Target: DUF3253 domain-containing protein, from Hyphomicrobiales (possibly one domain of it): MRFDGRCRPKCSMKAAMSTDSRRDAAAPTTLPDDLSTEAALLRLTAACGPGKSISPMDAAQALMTEAEWQRALPVVRRVAVRMAQEGRLLIYRKGKPIDPAELRGVYRIGAPRDE
Starting binder, a 76-residue minibinder: PFSKLEKRILRKFRRLIRENYEILPYSLIQGYESMLEGDMDDEEIDDIIRMLEGFRENEIVRELIEDLREYKRERA

The two are predicted to dock like this:
């Protein structure tokens, strides 16, 4: 498909702006690293107990405060998927564990089922 | 075969994703994907609303939250 140049200059899209980034013009927010994210996920899933689950928002809010926690959701998702692939967590949809490689939509996170 | 309310919700998700792609992609995309699959339970709807609550300064987000609350009530 040819890019016609009239309809979507890519540079202008960035200039169309993160107004919220400008209101966040305090220091750039440091996103959580993977180790901190893993620790939060392990702590929170263990605390909620076997057969129960947390939302990714619970982890994000433990890692960042106030309005910034939304920005941690992608890190939480990436780390939760990796940990589930390693067998260290379960990812749930509609109350059932799923294959983390097929994760779509709203999900929850729980401790591994086992003894 | 989405209902009129479901189509209204999907349009608002699509509009938010298109207009705010750089700011909110994961929260909006996850909610949109769940809505497309349908048959959401109350926990999924509540989680979507919780994800959206942080963006209530946006008028379309406020409207979407209200539509999702209506959706939850109609299924009760």
């Amino acid at each position: 498909m040819r890019f016609d140049g009239r309809c979507r200059p890519k540079c202008s899209m960035k200039a169309a702006m993160s107004t919220d980034s400008r209101r966040d013009a305090a220091a750039p927010t440091t996103l959580p690293d993977d180790l901190s994210t893993e620790a939060a996920l392990l702590r929170l899933t263990a605390a909620c107990g076997p057969g129960k689950s947390i939302s990714p928002m619970d982890a994000a809010q433990a890692l960042m405060t106030e309005a910034e926690w939304q920005r941690a959701l992608p890190v939480v998702r990436r780390v939760a998927v990796r940990m589930a692939q390693e067998g260290r967590l379960l990812i749930y949809r509609k109350g059932k564990p799923i294959d983390p490689a097929e994760l779509r939509g709203v999900y929850r996170i729980g401790a591994p089922r086992d003894e | 075969p989405f209902s009129k309310l479901e189509k209204r919700i999907l349009r608002k998700f699509r509009r938010l994703i298109r207009e705010n792609y750089e700011i909110l992609p994961y929260s909006l995309i996850q909610g949109y994907e769940s809505m497309l699959e349908g048959d959401m339970d109350d926990e999924e709807i509540d989680d979507i609303i919780r994800m959206l609550e942080g963006f209530r300064e946006n008028e379309i987000v406020r409207e979407l939250i209200e539509d999702l609350r209506e959706y939850k009530r109609e299924r009760a």

Every structure and every binding effect described here was computed, not measured in a laboratory.

## Trial 1: E44D + D47W

This variant changes two neighbours on the binder's helix 3, and is predicted to be strongly deleterious. In the template, the starting design, Glu44 forms salt bridges with the target's Arg93 and Lys94. Asp47 pairs with target Arg108 and lies against Met57 and Val106. The variant has no dependable predicted placement, so its new contacts can't be read. Trp47 gives up a negative charge facing Arg108, a likely handicap, but the two changes can't be separated. The template stays as it was.

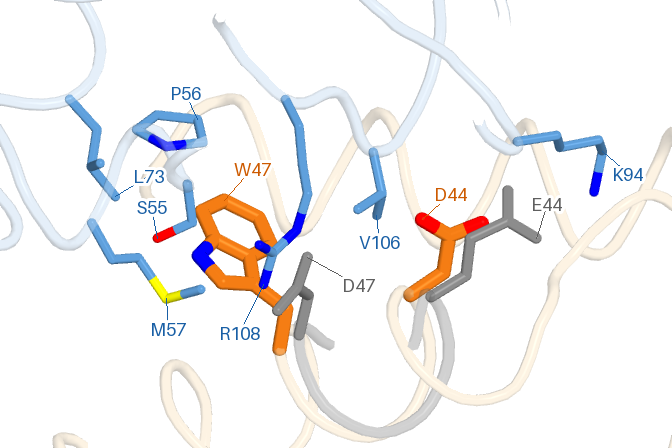
E44D and D47W near target residues Met57, Lys94, Val106 and Arg108, with the old side chains gray, the new ones orange and the target's residues blue; the variant is laid onto the earlier design's pose. The close-ups each come from a single predicted structure, whose polar contacts are dashed; the discussion ignores those that don't recur across predictions.

## Trial 2: Q30L + D47M + G54H

Predicted binding is far weaker with these three changes. Gln30, on helix 2, touches target Gly105 in the template; Gly54, in the loop after helix 3, only grazes Gln70. Asp47 again loses its charge, this time to Met. Once more the model finds no reliable pose, so the blame can't be assigned. The loss of the Arg108 salt bridge is a plausible contributor, since Met can't replace it. The template is kept.

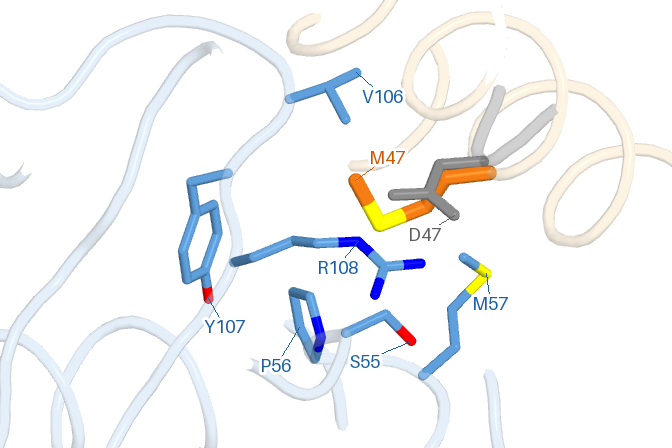
D47M beside target residues Met57, Val106 and Arg108, with the variant laid onto the earlier design's pose.

## Trial 3: Q30M + I48L

This pair, one change on helix 2 and one on helix 3, is predicted to be beneficial. Gln30 met only Gly105; Met30 also reaches the target's Val106 and Tyr107. Leu48 keeps the contact with Val106 that Ile48 had. Elsewhere, Glu37 gains a salt bridge with Arg104, while Ser34 loses its hydrogen bond to Arg93. A longer, nonpolar side chain at 30 probably suits this surface better, though the share owed to I48L is unknown. Both changes enter the template.

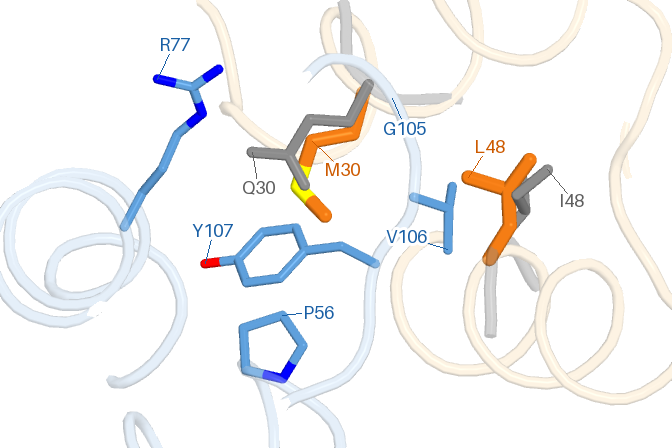
Q30M and I48L around target residues Gly105, Val106 and Tyr107.

## Trial 4: E44Q + R50Y

Predicted affinity falls steeply. In the template, Glu44's side chain hydrogen-bonds to the backbone of target Lys94 and rests on Arg93, Lys94 and Val106. Gln44 bonds to Val106's backbone instead and touches only that residue. Arg50, also on helix 3, had a salt bridge with target Asp58; Tyr50 keeps the contact with Met57 but not the charge pairing. Losing charge at both positions likely hurts, in proportions this variant can't reveal. Neither change is carried forward.

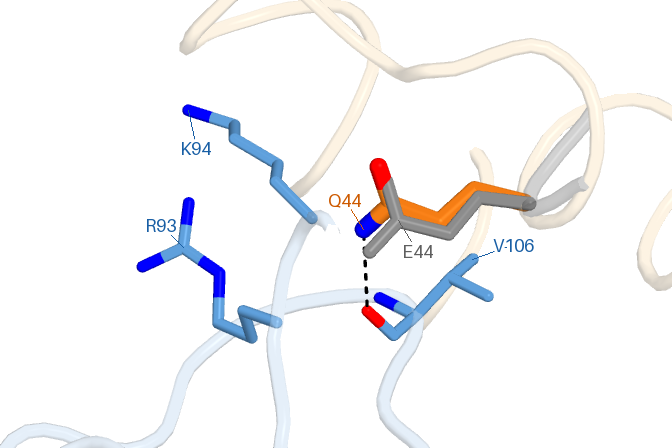
E44Q near target residues Arg93, Lys94 and Val106, with the old binder laid onto the new pose.

## Trial 5: E43Q

This single change on helix 3 is predicted to be neutral. Glu43 lies against target Arg108 and forms a salt bridge with it. Gln43 stays in touch with the same arginine and replaces the salt bridge with a hydrogen bond. A polar side chain of similar size appears to be enough here, perhaps because Asp47 also supplies negative charge to Arg108. With no gain, the template keeps Glu43.

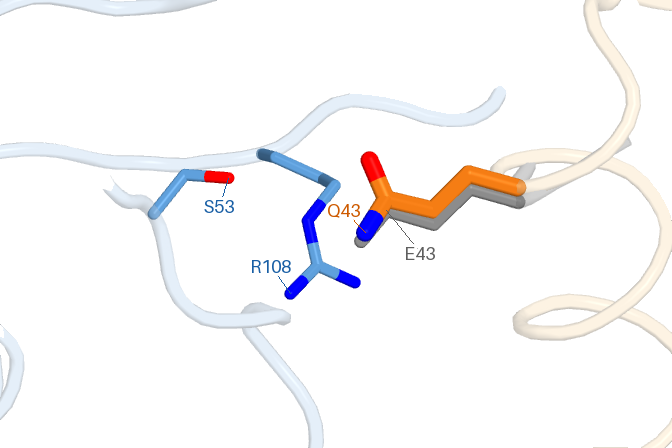
E43Q beside target residues Ser53 and Arg108.

## Trial 6: E37D

Shortening this acidic residue near the end of helix 2 is predicted to be beneficial. Glu37 makes salt bridges with the target's Arg93 and Arg104. Asp37 retains both and also packs against Arg104. Because this is the only change, the gain belongs to it: the likely reading is that the shorter acid fits more closely between the two arginines while keeping its charge. Asp37 joins the template.

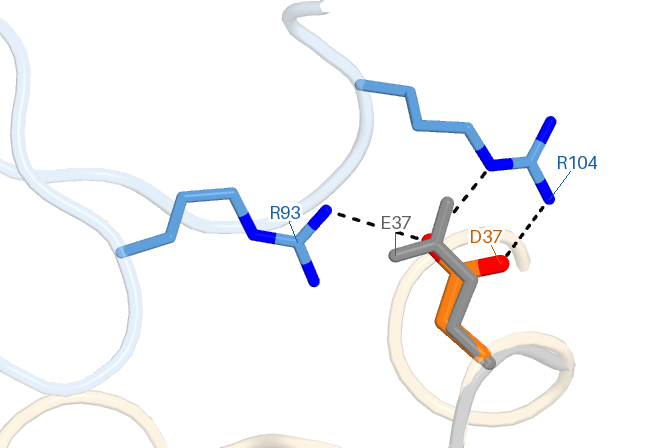
E37D between target residues Arg93 and Arg104, with the old binder laid onto the new pose.

## Trial 7: I23T + D37E + D47I

The outcome is strongly deleterious by prediction. Ile23, on helix 2, has no steady target contact in this template, Asp37 bridges Arg93 and Arg104, and Asp47 pairs with Arg108. The variant yields no trustworthy pose. Glu37 was present in an earlier template that did have one, so that reversal alone is unlikely to explain the collapse. Ile47, which cannot pair with Arg108, is a stronger suspect, but I23T isn't excluded. The template is unchanged.

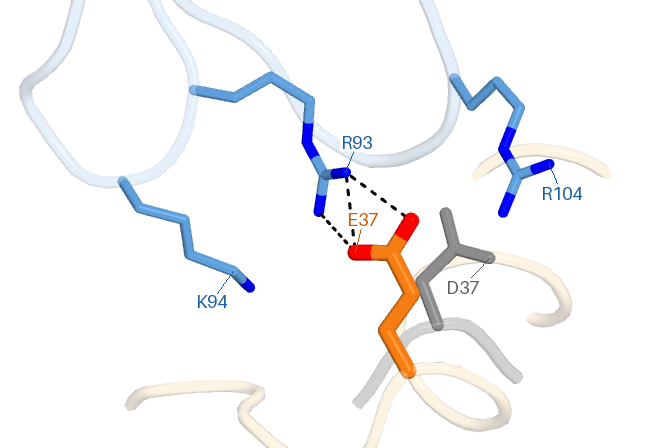
D37E near target residues Arg93, Lys94 and Arg104.

## Trial 8: E33S + D39H + E44H

Three acidic residues go at once, and predicted binding is much weaker. Glu33, on helix 2, packs against target Arg104 and hydrogen-bonds to Gly105's backbone. Asp39, in the loop between helices 2 and 3, has a salt bridge with Arg93 and touches Lys94. Glu44 bonds to Lys94's backbone. No convincing pose remains for the variant. Removing so much negative charge opposite arginines and a lysine is the probable problem, although no single position can be singled out. All three acids stay.

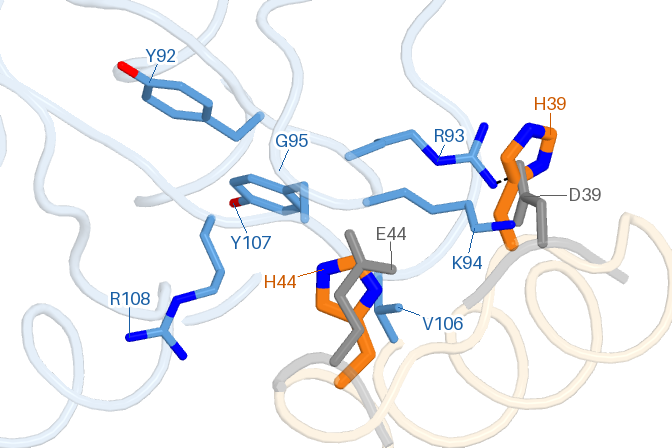
D39H and E44H among target residues Arg93, Lys94, Val106 and Arg108.

## Trial 9: E22W + R50F

This variant is predicted to be deleterious. Position 22, on helix 2, has no steady target contact before or after. Arg50 gives up its salt bridge with target Asp58; Phe50 still packs on Met57 and adds contacts with Gln61 and Trp69. More contact therefore doesn't bring stronger predicted binding. The lost charge pairing may outweigh the added aromatic surface, but E22W could also contribute. The template retains Glu22 and Arg50.

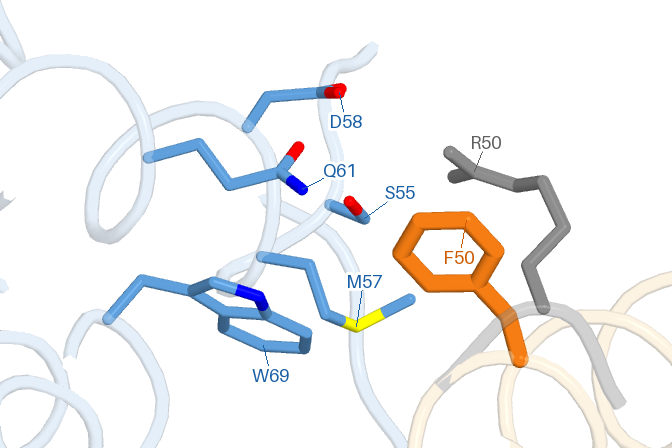
R50F near target residues Met57, Asp58, Gln61 and Trp69.

## Trial 10: M30A + E44A

Predicted affinity falls when both side chains are cut back to Ala. Met30 touches target Gly105, Val106 and Tyr107; Ala30 no longer reaches Tyr107. Ala44 still meets Val106 but loses Glu44's contact with Arg93 and its hydrogen bond to Lys94's backbone. Met40 and Leu48 also let go of Val106, despite a new salt bridge between Glu33 and Arg104. Lost side-chain reach is a reasonable explanation, shared between the two positions. The template stands.

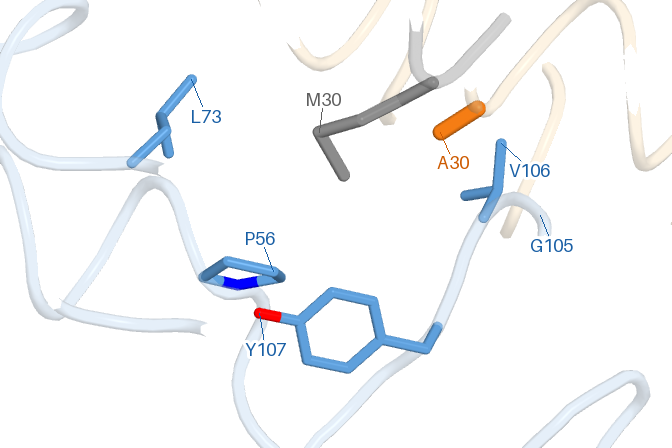
M30A beside target residues Gly105, Val106 and Tyr107.

## Trial 11: P25E + L36K + D37N

These three helix 2 changes are predicted to be deleterious together. Pro25 and its replacement have no steady target contact, and Leu36 only brushes Arg104 before Lys36 loses even that. The clearest difference is at 37: Asp37 has salt bridges with Arg93 and Arg104, whereas Asn37 has neither and scarcely meets Arg104. Asn is close to Asp in size but lacks its charge, which probably matters here. Lys36 may add to the penalty. None of the changes is kept.

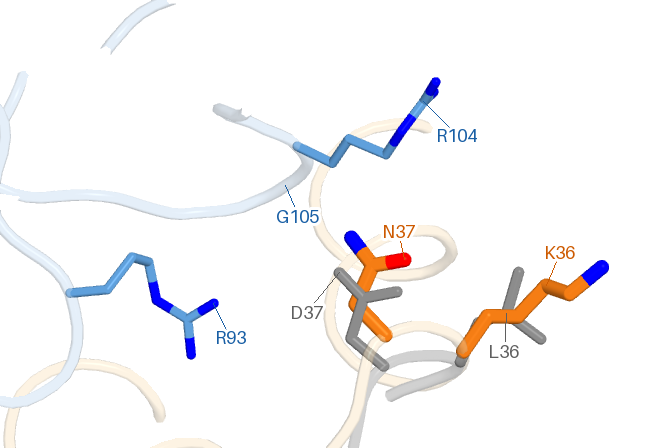
L36K and D37N near target residues Arg93, Arg104 and Gly105.

## Trial 12: P25D + Y26E + D41T

Predicted binding is stronger with this trio. Position 25 has no steady contact in either version. Tyr26 packs against target Leu73, Pro74 and Arg77; Glu26 keeps the first two and loses Arg77. Thr41, in the loop before helix 3, still rests on Lys94 as Asp41 did. The binder's pose shifts, and Met40 loses Val106. These contacts don't explain the gain, nor show which change provides it. All three are carried into the template.

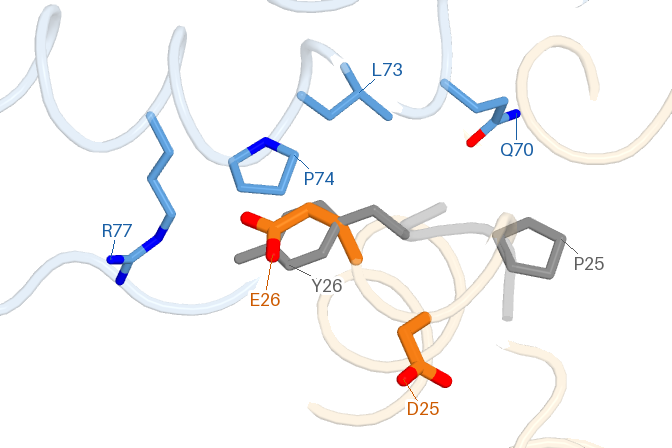
P25D and Y26E near target residues Leu73, Pro74 and Arg77.

## Trial 13: I23K + E43Q

The predicted effect is neutral. In the current template, Ile23 packs on target Gln70 and Arg71; Lys23 just grazes Gln70. Gln43 keeps its contact with Arg108 but not the salt bridge. The pose moves a little, and Met40 regains Val106. Neither position seems to depend on the exact side chain, though two opposing effects could cancel here. The template keeps Ile23 and Glu43.

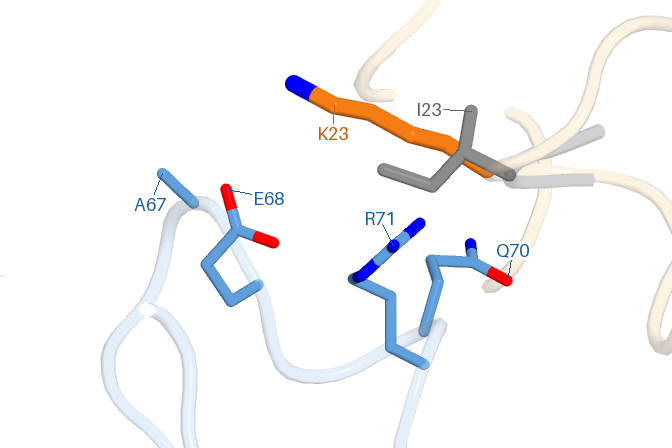
I23K near target residues Glu68, Gln70 and Arg71.

## Trial 14: E26K + E44D

Predicted affinity drops sharply. Lys26 loses Glu26's contacts with target Leu73 and Pro74. Asp44 still touches Val106 but no longer hydrogen-bonds to Lys94's backbone, possibly because its side chain is shorter. The pose shifts: Ser27 loses its hydrogen bond to Gln70 and Met51 its contact with Trp69. A new salt bridge between Asp39 and Arg93 does not rescue the variant. The two changes can't be ranked, and both are dropped.

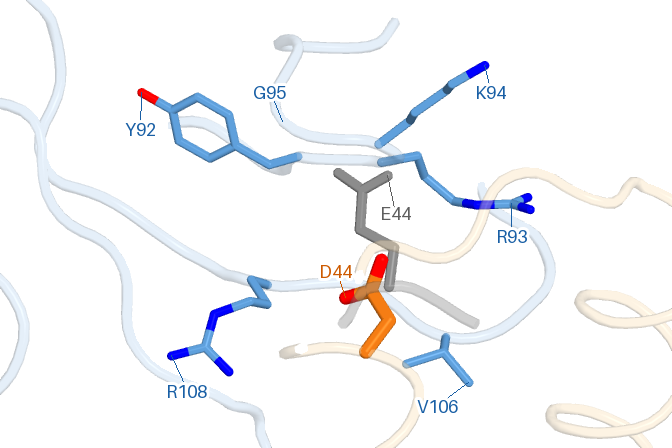
E44D near target residues Arg93, Lys94, Val106 and Arg108.

## Trial 15: G54P

This change in the loop after helix 3 is predicted to be neutral. Gly54 has no steady target contact in the template, and Pro54 does no more than graze Trp69. Small gains appear elsewhere, with Ile23 touching Glu68 and Met40 touching Val106, but they bring no predicted advantage. A position so lightly engaged probably has little influence on binding. Gly54 remains.

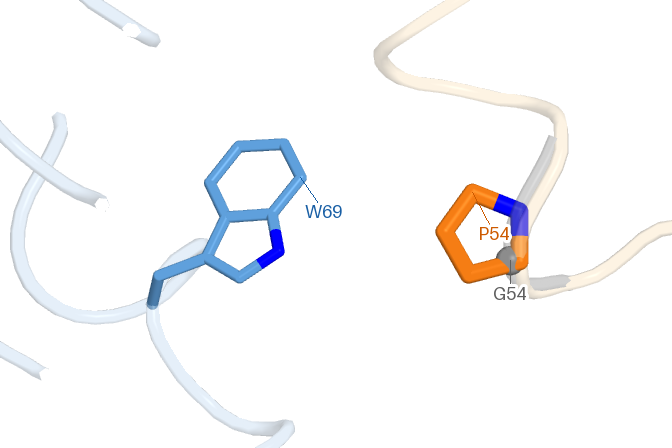
G54P beside target residue Trp69.

## Trial 16: I23L + Y71F

Both changes preserve the general character of the side chain, and the result is predicted to be neutral. Leu23 keeps Ile23's contact with target Arg71 but loses Gln70. Position 71 of the binder, on helix 4, has no steady target contact with either Tyr or Phe. The pose shifts, bringing a hydrogen bond from Ser34 to Arg93. Swapping one nonpolar side chain for another of equal size at 23 seems to matter little. The template is unchanged.

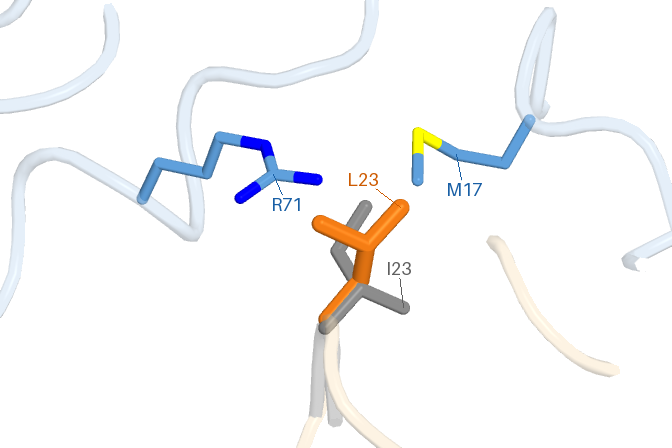
I23L near target residue Arg71, with the old binder laid onto the new pose.

## Trial 17: E43Q

Tested alone in the current template, this change is again predicted to be neutral. Glu43's salt bridge with target Arg108 disappears while the packing against that arginine remains, and Met40 gains a contact with Val106. The salt bridge at this position therefore looks dispensable, at least while Asp47 is still present to pair with Arg108. Glu43 stays in the template.

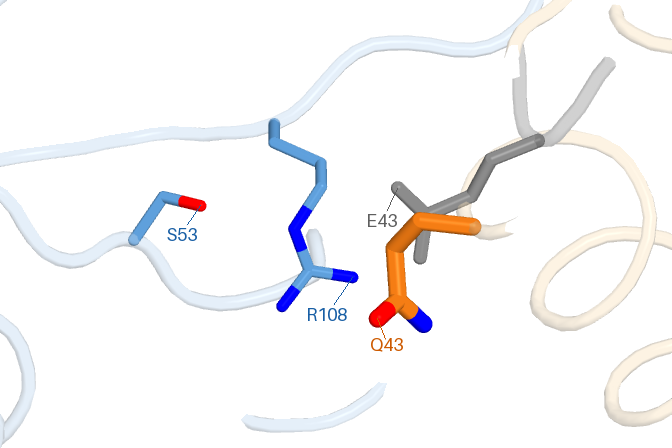
E43Q beside target residues Ser53 and Arg108, in the current template.

## Trial 18: I23K

On its own, this helix 2 change is predicted to be neutral. Lys23 exchanges Ile23's contact with target Gln70 for a salt bridge with Glu68, and still packs on Arg71. The new charge pairing probably offsets the lost nonpolar contact, or the site may simply carry little weight. Ile23 is retained.

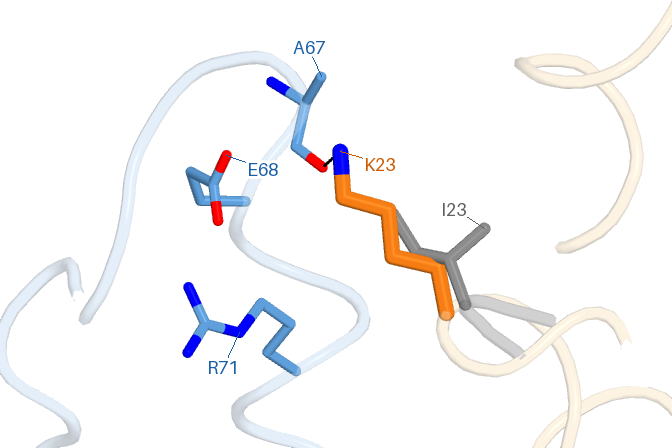
I23K near target residues Glu68 and Arg71, with the old binder laid onto the new pose.

## The best design

The overall best is the template formed in Trial 12. It carries P25D + Y26E + Q30M + E37D + D41T + I48L, and its predicted binding is far stronger than that of the starting design.

Final binder: PFSKLEKRILRKFRRLIRENYEILDESLIMGYESMLDGDMTDEEIDDLIRMLEGFRENEIVRELIEDLREYKRERA

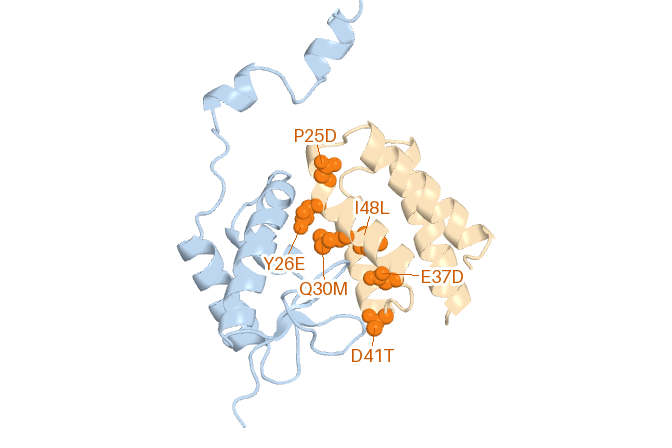
The whole final complex, with the target pale blue, the binder pale orange and the side chains that differ from the start shown as orange spheres.

## What this target wants from a binder

The predictions favor acidic side chains opposite the target's basic patch of Arg93, Lys94, Arg104 and Arg108. Position 37 gives the clearest lesson: Asp beats Glu in a direct comparison, and the variant with neutral Asn does worse. Asp47 is worth keeping for Arg108, as every variant replacing it with Trp, Met or Ile fares far worse, though always alongside other changes. Glu44 deserves the same caution: Asp, Gln, His and Ala all appear in losing variants, never alone. Glu33 and Asp39 also face this patch, but were changed only together.

Around Val106 and Tyr107, the predictions favor nonpolar reach: Met at 30 and Leu at 48, adopted as a pair. At 50, Arg looks safer than Tyr or Phe, which keep the contact with Met57 but lose the charge pairing with Asp58; both were tested with a second change. Glu26 belongs to a winning trio and Lys26 to a losing pair, so Glu is the better-supported choice there.

Some positions leave room for other needs. Position 43 accepts Glu or Gln, 23 accepts Ile or Lys and probably Leu, and 54 accepts Gly or Pro. What to avoid is stripping negative charge from the basic patch, or trading a charge pairing for extra aromatic contact and expecting stronger binding.